The target is the U6 snRNA-associated Sm-like protein LSm1 from Microsporidia.

Target sequence: MASGDFDDTRDYEKYLEQEVVVMLRDGRYLYGVMKSFDQFNSVTLDGVIERIFHDTRYAERRHELFIIRGENITMIGLSPPDVEEGLEQADFWALKNEILGL

Starting nanobody, numbered sequentially rather than by an antibody scheme: EVQLVESGGGVVQPGGSLRLSCAASGFTLSEYAMYWYRQAAGIERELIASILLFDITYYVDSVKGRFTISRDNSENTMYLQMNSLRAEDTGLYYCARPRDNYGVSPDPSPEDLAYWGQGTLVTVSS

Predicted complex (target, then binder):
């Protein structure tokens, strides 16, 4: 690891072609296979599940591709898209609007 | 305040061309994914073209090869060049922007798009 003063794209090489979870700054979770990243830590995910959580509920929807600006990634790690038992699935837009206070 | 203003619509014969513009204010257009939708009478809006981060572009099959989405950062304006127009291209054309720029999809639902222009009418008829 470089001297720790900057985020380096070499840290993301272990995620290529792996199932990952990416947490965005707005609290959304994206599960998918990382296909690429760049020197600014922007990433491309394939076969994506976008998931949001509120209380004991979750909601999800799918995308074939998602491109994420590196500056908006809070956390990334290896993870399959499994959902914790005990959570109740809700409608995506209903839950999102509740979270947004709409 | 975020505003989007479409222009360039009009009446054109089949096989003709039009160039639509989407002038943006209140934000830097190049920092966001941007989208063109169209709406025929009595039908829900449909996505037709996307310009994503790094100017990666996507098109629905019905316009692929005929339409070109682009943007000019110095003018803060997005464009849709429409060639080989057909009667089925008739409709109200909207540009749209997501609420945020955190992550982008080439095929968002209309509910993902927080800001819309007023639309510009394209009529393809002989």
């Amino acid at each position: 690891m470089a001297s720790g003063d900057f985020d380096d794209t070499r840290d993301y090489e272990k995620y290529l072609e792996q199932e990952v979870v990416v947490m965005l700054r707005d609290g959304r979770y994206l599960y998918g296979v990382m296909k690429s990243f760049d020197q600014f830590n922007s990433v491309t995910l394939d076969g994506v599940i976008e998931r949001i959580f509120h209380d004991t509920r979750y909601a999800e929807r799918r995308h074939e591709l998602f491109i994420i600006r590196g500056e908006n990634i809070t956390m990334i790690g290896l993870s399959p898209p499994d959902v914790e038992e005990g959570l109740e699935q809700a409608d995506f837009w209903a839950l999102k609007n509740e979270i947004l206070g709409l | 305040e975020v505003q989007l203003v479409e222009s360039g619509g009009g009446v054109v014969q089949p096989g003709g061309s039009l160039r639509l513009s989407c002038a943006a204010s209140g934000f830097t257009l190049s920092e966001y994914a941007m989208y063109w939708y169209r709406q025929a009478a009595g039908i829900e809006r449909e996505l037709i073209a996307s310009i994503l981060l790094f100017d990666i572009t996507y098109y629905v099959d019905s316009v692929k090869g005929r339409f070109t989405i682009s943007r000019d950062n110095s003018e803060n304006t997005m464009y849709l060049q429409m060639n080989s127009l057909r009667a089925e291209d008739t409709g109200l054309y909207y540009c749209a922007r997501p609420r945020d720029n955190y992550g982008v999809s080439p095929d968002p639902s209309p509910e993902d798009l927080a800001y819309w222009g007023q639309g510009t009418l394209v009529t393809v008829s002989s």

All structures and effects described here come from computation, not from experiment.

The first mutant carries G103->A in the binder's CDR3, where the glycine only grazes target R28, F66, I67 and I68. Predicted affinity is essentially unchanged, so the starting design remains the parent, the best design so far. The new methyl group rests against target F66 and I68, but binder D100 loses its salt bridge to target R28, and binder N101 its backbone hydrogen bond to target N72. Gain and loss may cancel.

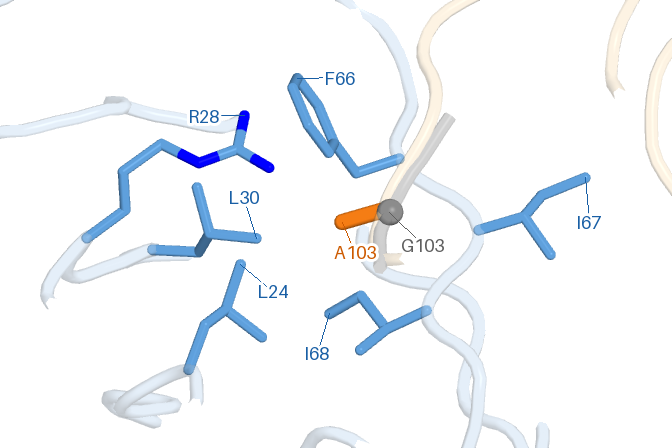
G103->A near target F66, I67 and I68, with the old residue in gray, the new in orange and the target's residues in blue. Throughout, dashed lines are the polar contacts of just the one model drawn; the description keeps to bonds found in a majority of the models.

D100->Y replaces a CDR3 aspartate that forms a salt bridge with target R28 while lying near the like charge of target D26. The mutant is predicted to bind far more weakly. It has no reliable modelled placement, so the cause is uncertain, though losing the charge pair is a plausible one.

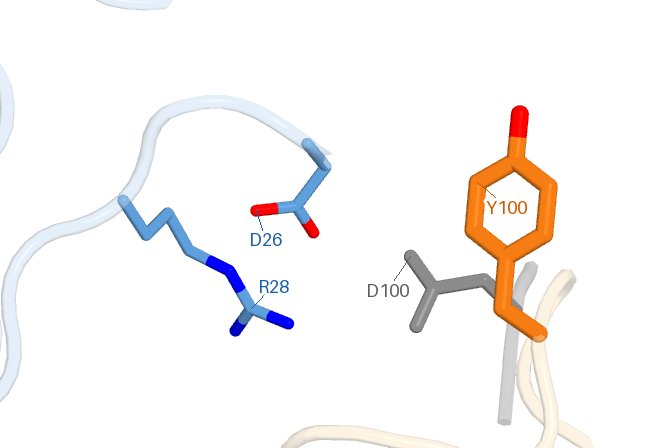
D100->Y beside target D26 and R28.

S105->T and E111->M come together in CDR3. The serine brushes target H63, L65 and F66, and the glutamate lies against the target's helical W93. Predicted binding is stronger, and this mutant becomes the parent. T105 hydrogen-bonds to the backbone of target L65 and packs against F66, M111 keeps the W93 contact, and binder D112 gains a salt bridge to target K96. Threonine's branched side chain may suit the neighboring target strand, but this pair alone cannot assign the credit.

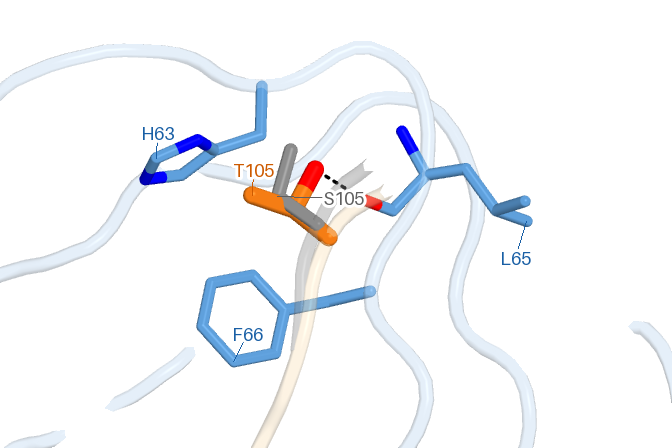
S105->T alongside target H63, L65 and F66.

In CDR2, Y58->L changes a tyrosine that rests on target L65. Predicted affinity is lower. The leucine makes no consistent contact with the target, probably because it lacks the reach of the aromatic ring.

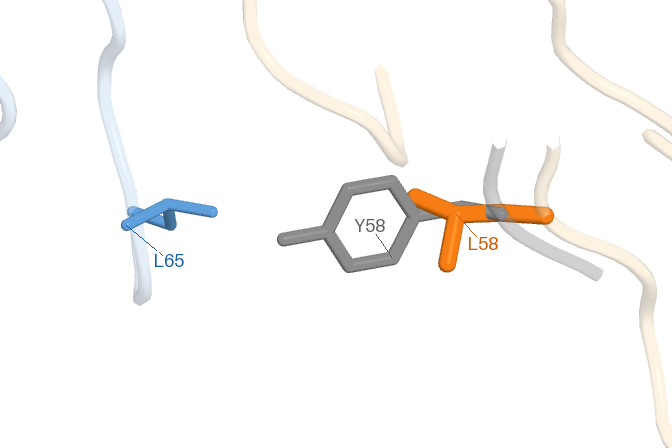
Y58->L near target L65.

D100->V puts a small hydrophobic residue in place of the aspartate paired with target R28. Predicted binding is much weaker, and no dependable complex emerges. Since valine fares as poorly as tyrosine, the missing carboxylate is a likelier explanation than bulk.

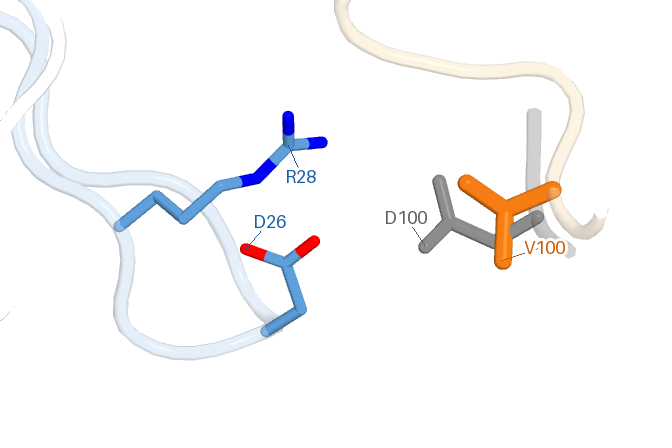
D100->V with target D26 and R28.

The next mutant combines R99->T, D100->G and N101->F in CDR3. R99 lightly touches target L100 and L102, D100 pairs with target R28, and N101 has a backbone hydrogen bond to target N72. Predicted affinity is far lower, with no trustworthy binding geometry. This agrees with a need for D100, although the other substitutions may contribute.

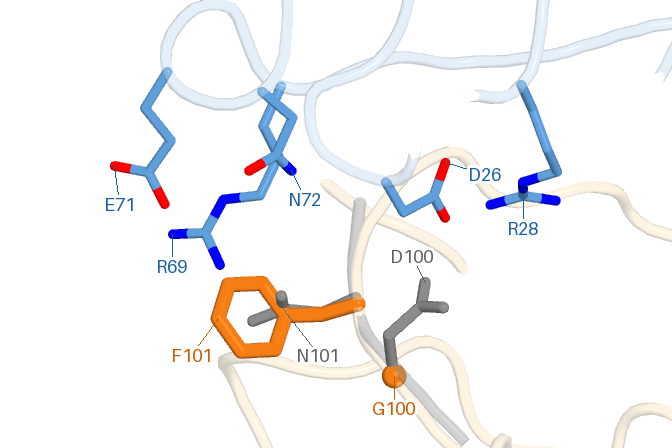
D100->G and N101->F near target D26, R28, R69 and N72.

G103->A is now made in the parent carrying T105 and M111, where the glycine still only skims target R28, F66, I67 and I68. This mutant is predicted to bind more tightly and becomes the parent. Alanine again meets target F66 and I68, this time with no contacts lost elsewhere. The methyl group probably fills a small hydrophobic space, with a net benefit that depends on the rest of the loop.

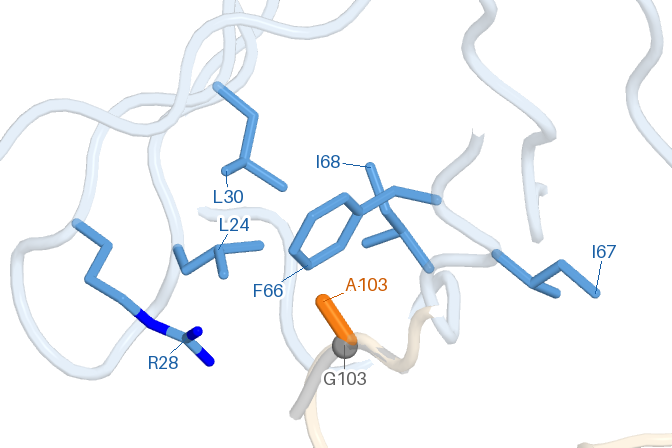
G103->A among target L24, F66 and I68.

L53->F in CDR2 is combined with S109->R and D112->R in CDR3. L53 lies against target I67 and R69, S109 grazes target R61 and W93, and D112 forms salt bridges with target R61 and K96 while touching W93. Predicted binding is far weaker, and the binder cannot be placed with confidence. Arginines may be repelled by this basic patch, but no substitution is tested alone.

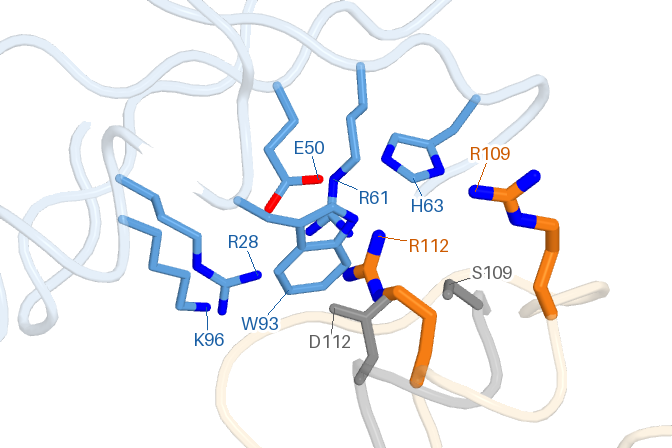
S109->R and D112->R near target R61, W93 and K96.

Another mutant joins Y102->V, S109->L and D112->I. In CDR3, Y102 contacts target D26 and N72 and shares a main-chain hydrogen bond with target R69. S109 and D112 face target R61 and W93 as before. Predicted affinity is much lower. With no reliable structure to inspect, the loss of D112's salt bridges is only one candidate cause.

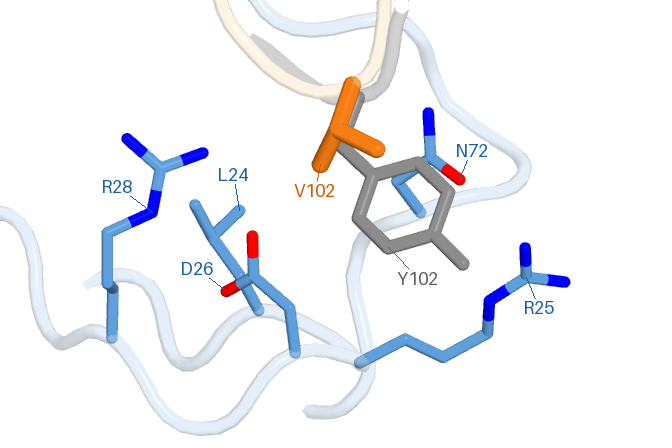
Y102->V beside target R25, D26 and N72.

L53->I, A103->L and D112->P alter residues that contact, respectively, target I67 and R69, target F66 and I68, and target R61, W93 and K96. The mutant is predicted to bind much more weakly, and its position is uncertain. Leucine might overfill the space at 103, while proline removes a charge and constrains the backbone.

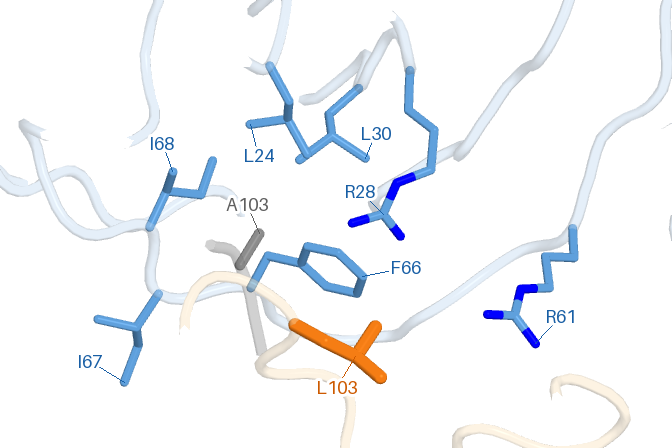
A103->L among target L24, L30, F66 and I68.

V104->Y, M111->T and D112->W all fall in CDR3. V104 pairs its backbone with that of target I67, M111 touches target W93, and D112 bridges to target R61 and K96. Predicted binding is far weaker, without a credible docked arrangement. Every mutant lacking D112 has done badly, which suggests that it matters, though each carries other substitutions too.

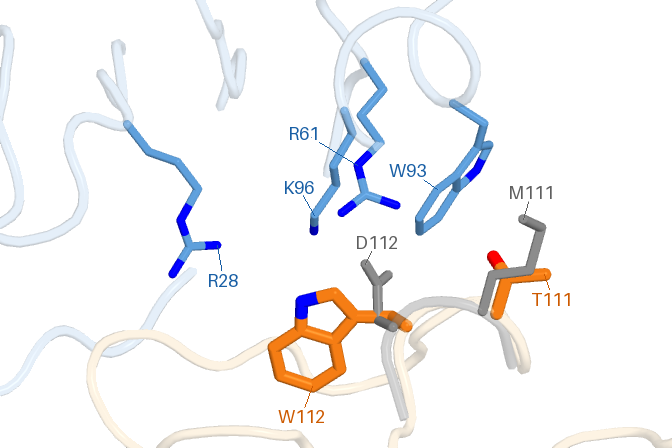
M111->T and D112->W, laid onto the parent's pose, near target R61, W93 and K96.

Y102->G removes the ring that lies against target D26 and N72. Predicted affinity is higher, making this the new parent. Glycine keeps the main-chain hydrogen bond to target R69. The backbone therefore seems to be what counts here, and extra flexibility may help the loop settle against the target.

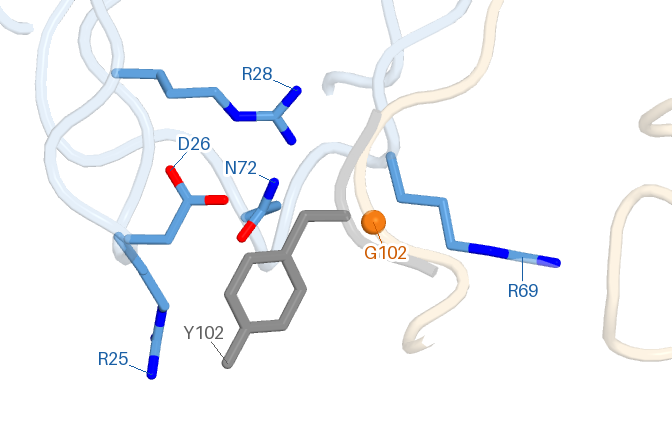
Y102->G near target D26, R69 and N72.

T105->S takes a methyl group from the threonine that packs against target F66 and hydrogen-bonds to the backbone of target L65. The mutant is predicted to bind more weakly, so T105 stays. Serine touches target H63 and F66 but lacks the bond to L65, which may explain the difference in this parent.

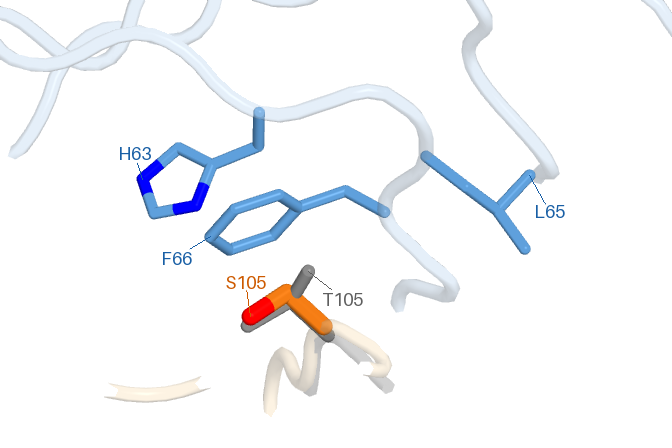
T105->S alongside target H63, L65 and F66.

M111->E returns the residue lying on target W93 to glutamate. Predicted affinity is about the same, and the parent keeps methionine. Glutamate also packs against the ring, presumably through its methylene groups. This suggests that T105 supplied the earlier gain from the pair.

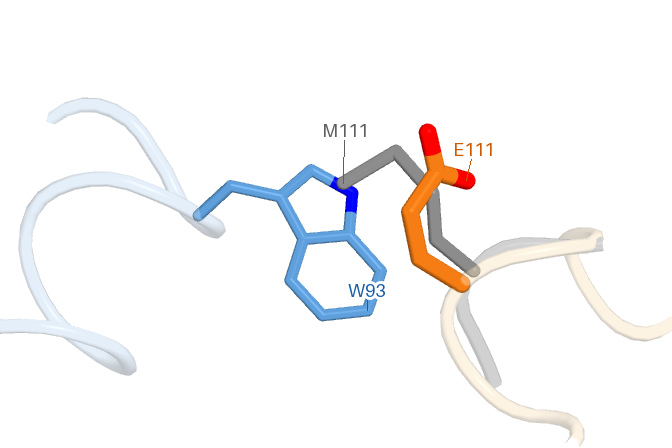
M111->E beside target W93.

S109->I enlarges a serine that makes only glancing contact with target R61 and W93. Predicted binding is much weaker. Isoleucine packs against W93, but binder D112 loses its own contact with that ring, and binder Y58 leaves target L65. The larger side chain may compete with D112 and shift the binder.

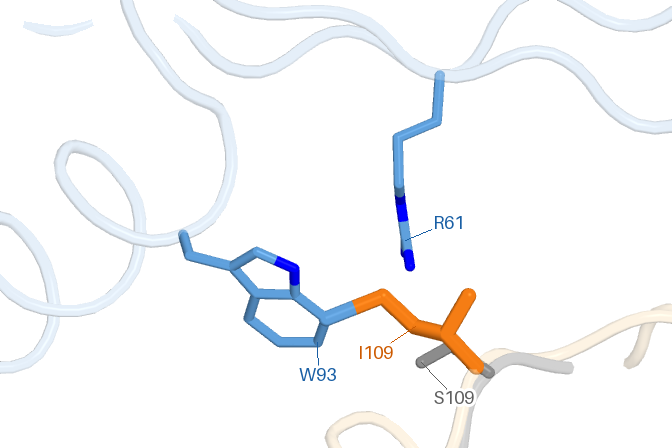
S109->I near target R61 and W93.

P106->V replaces a CDR3 proline resting on target L65. The mutant is predicted to bind more tightly and takes over as parent. Valine keeps the packing and adds a main-chain hydrogen bond with L65, a likely source of the gain, since proline has no amide hydrogen to donate. Elsewhere, binder I56 meets target I67, T105 meets target H63, and Y58 moves from target L65 to E64. Binder D100 no longer sits close to target D26, and D112 loses its bridge to target K96.

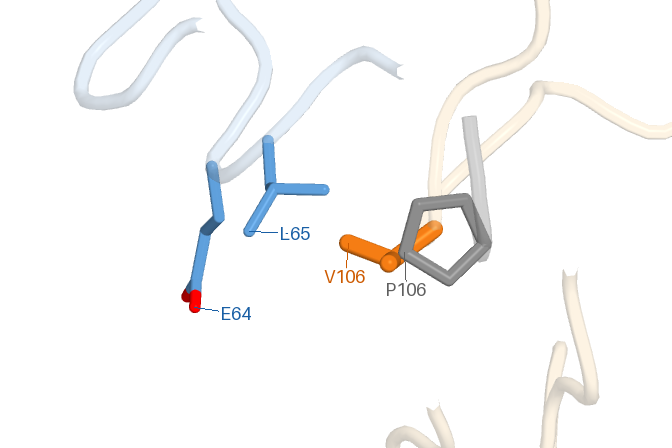
P106->V next to target E64 and L65.

M111->E is made in the V106 parent, where methionine still contacts target W93. Predicted binding hardly changes, and M111 is retained. Glutamate maintains the W93 contact, while binder D107 gains one with target E64. Either long side chain appears adequate at 111.

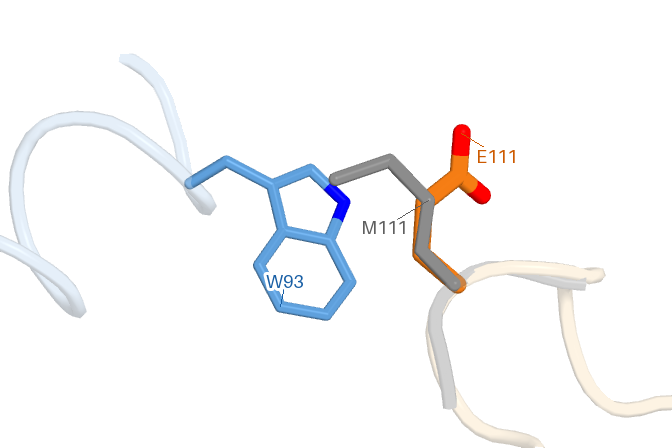
M111->E against target W93.

L29->F in CDR1 comes with P98->L and T105->S in CDR3. Neither L29 nor P98 contacts the target consistently, while T105 touches target H63 and F66 and bonds to the L65 backbone. Predicted affinity is higher, and all three are carried forward. S105 keeps the packing and now hydrogen-bonds to target H63. Binder V106 and D107 gain contact with target E64, while binder L53, F54 and I56 lose contact with target I67. F29 and L98 still make no lasting target contact and may act by reshaping the loops, but the individual contributions cannot be separated.

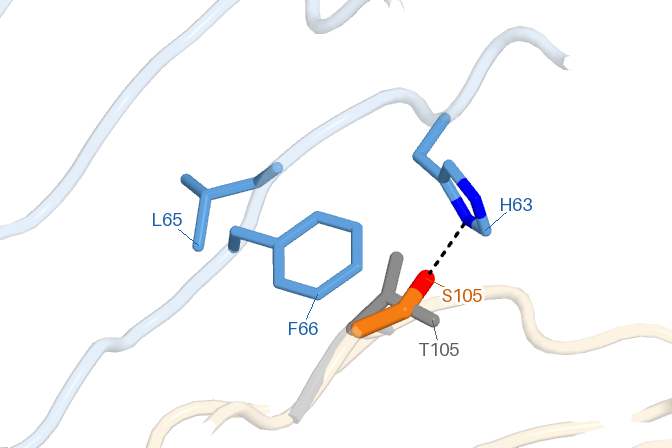
T105->S with target H63, L65 and F66.

In CDR2, L52->M changes a leucine packed against target I67. Predicted affinity is similar, so the parent stands. Methionine makes the same contact, suggesting that either hydrophobic side chain can cover this spot.

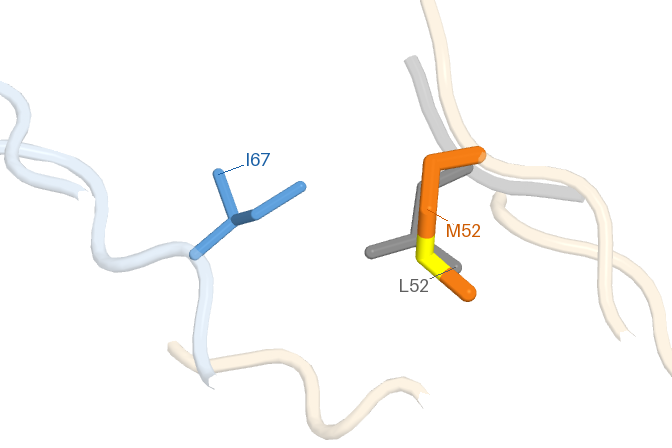
L52->M beside target I67.

The best design overall carries L29->F, P98->L, Y102->G, G103->A, P106->V and E111->M, with position 105 back at serine. Its modelled interface is confident, and it is predicted to bind far more tightly than the starting nanobody.

Final sequence: EVQLVESGGGVVQPGGSLRLSCAASGFTFSEYAMYWYRQAAGIERELIASILLFDITYYVDSVKGRFTISRDNSENTMYLQMNSLRAEDTGLYYCARLRDNGAVSVDPSPMDLAYWGQGTLVTVSS

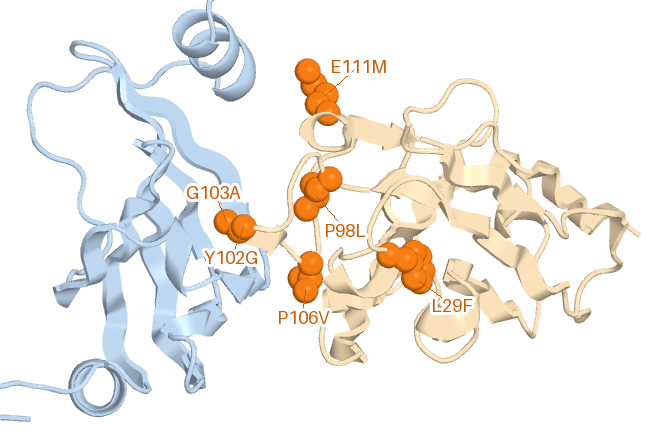
The final complex, with the target in pale blue, the binder in pale orange and side chains that differ from the start as orange spheres.

Against this target, the predictions favor a CDR3 that runs along the target's L65 to R69 segment, with binder positions 102, 104 and 106 making main-chain hydrogen bonds to target R69, I67 and L65. Compact residues suit this stretch: glycine at 102, alanine at 103 against target F66, the original valine at 104, and valine rather than proline at 106. Position 105 accommodates a small hydroxyl side chain whose hydrogen-bond partner depends on the surrounding loop.

Around that core, the predictions favor aspartate at 112 facing target R61 and W93, methionine or glutamate at 111 on W93, tyrosine at 58 reaching target E64 or L65, and leucine or methionine at 52 on target I67. They argue against replacing D100, although its salt bridge is not among the final contacts, and against a bulky residue at 109 or leucine at 58. Replacing D112 or enlarging 103 or 104 also looks unfavorable, but that evidence comes only from mutants with several substitutions.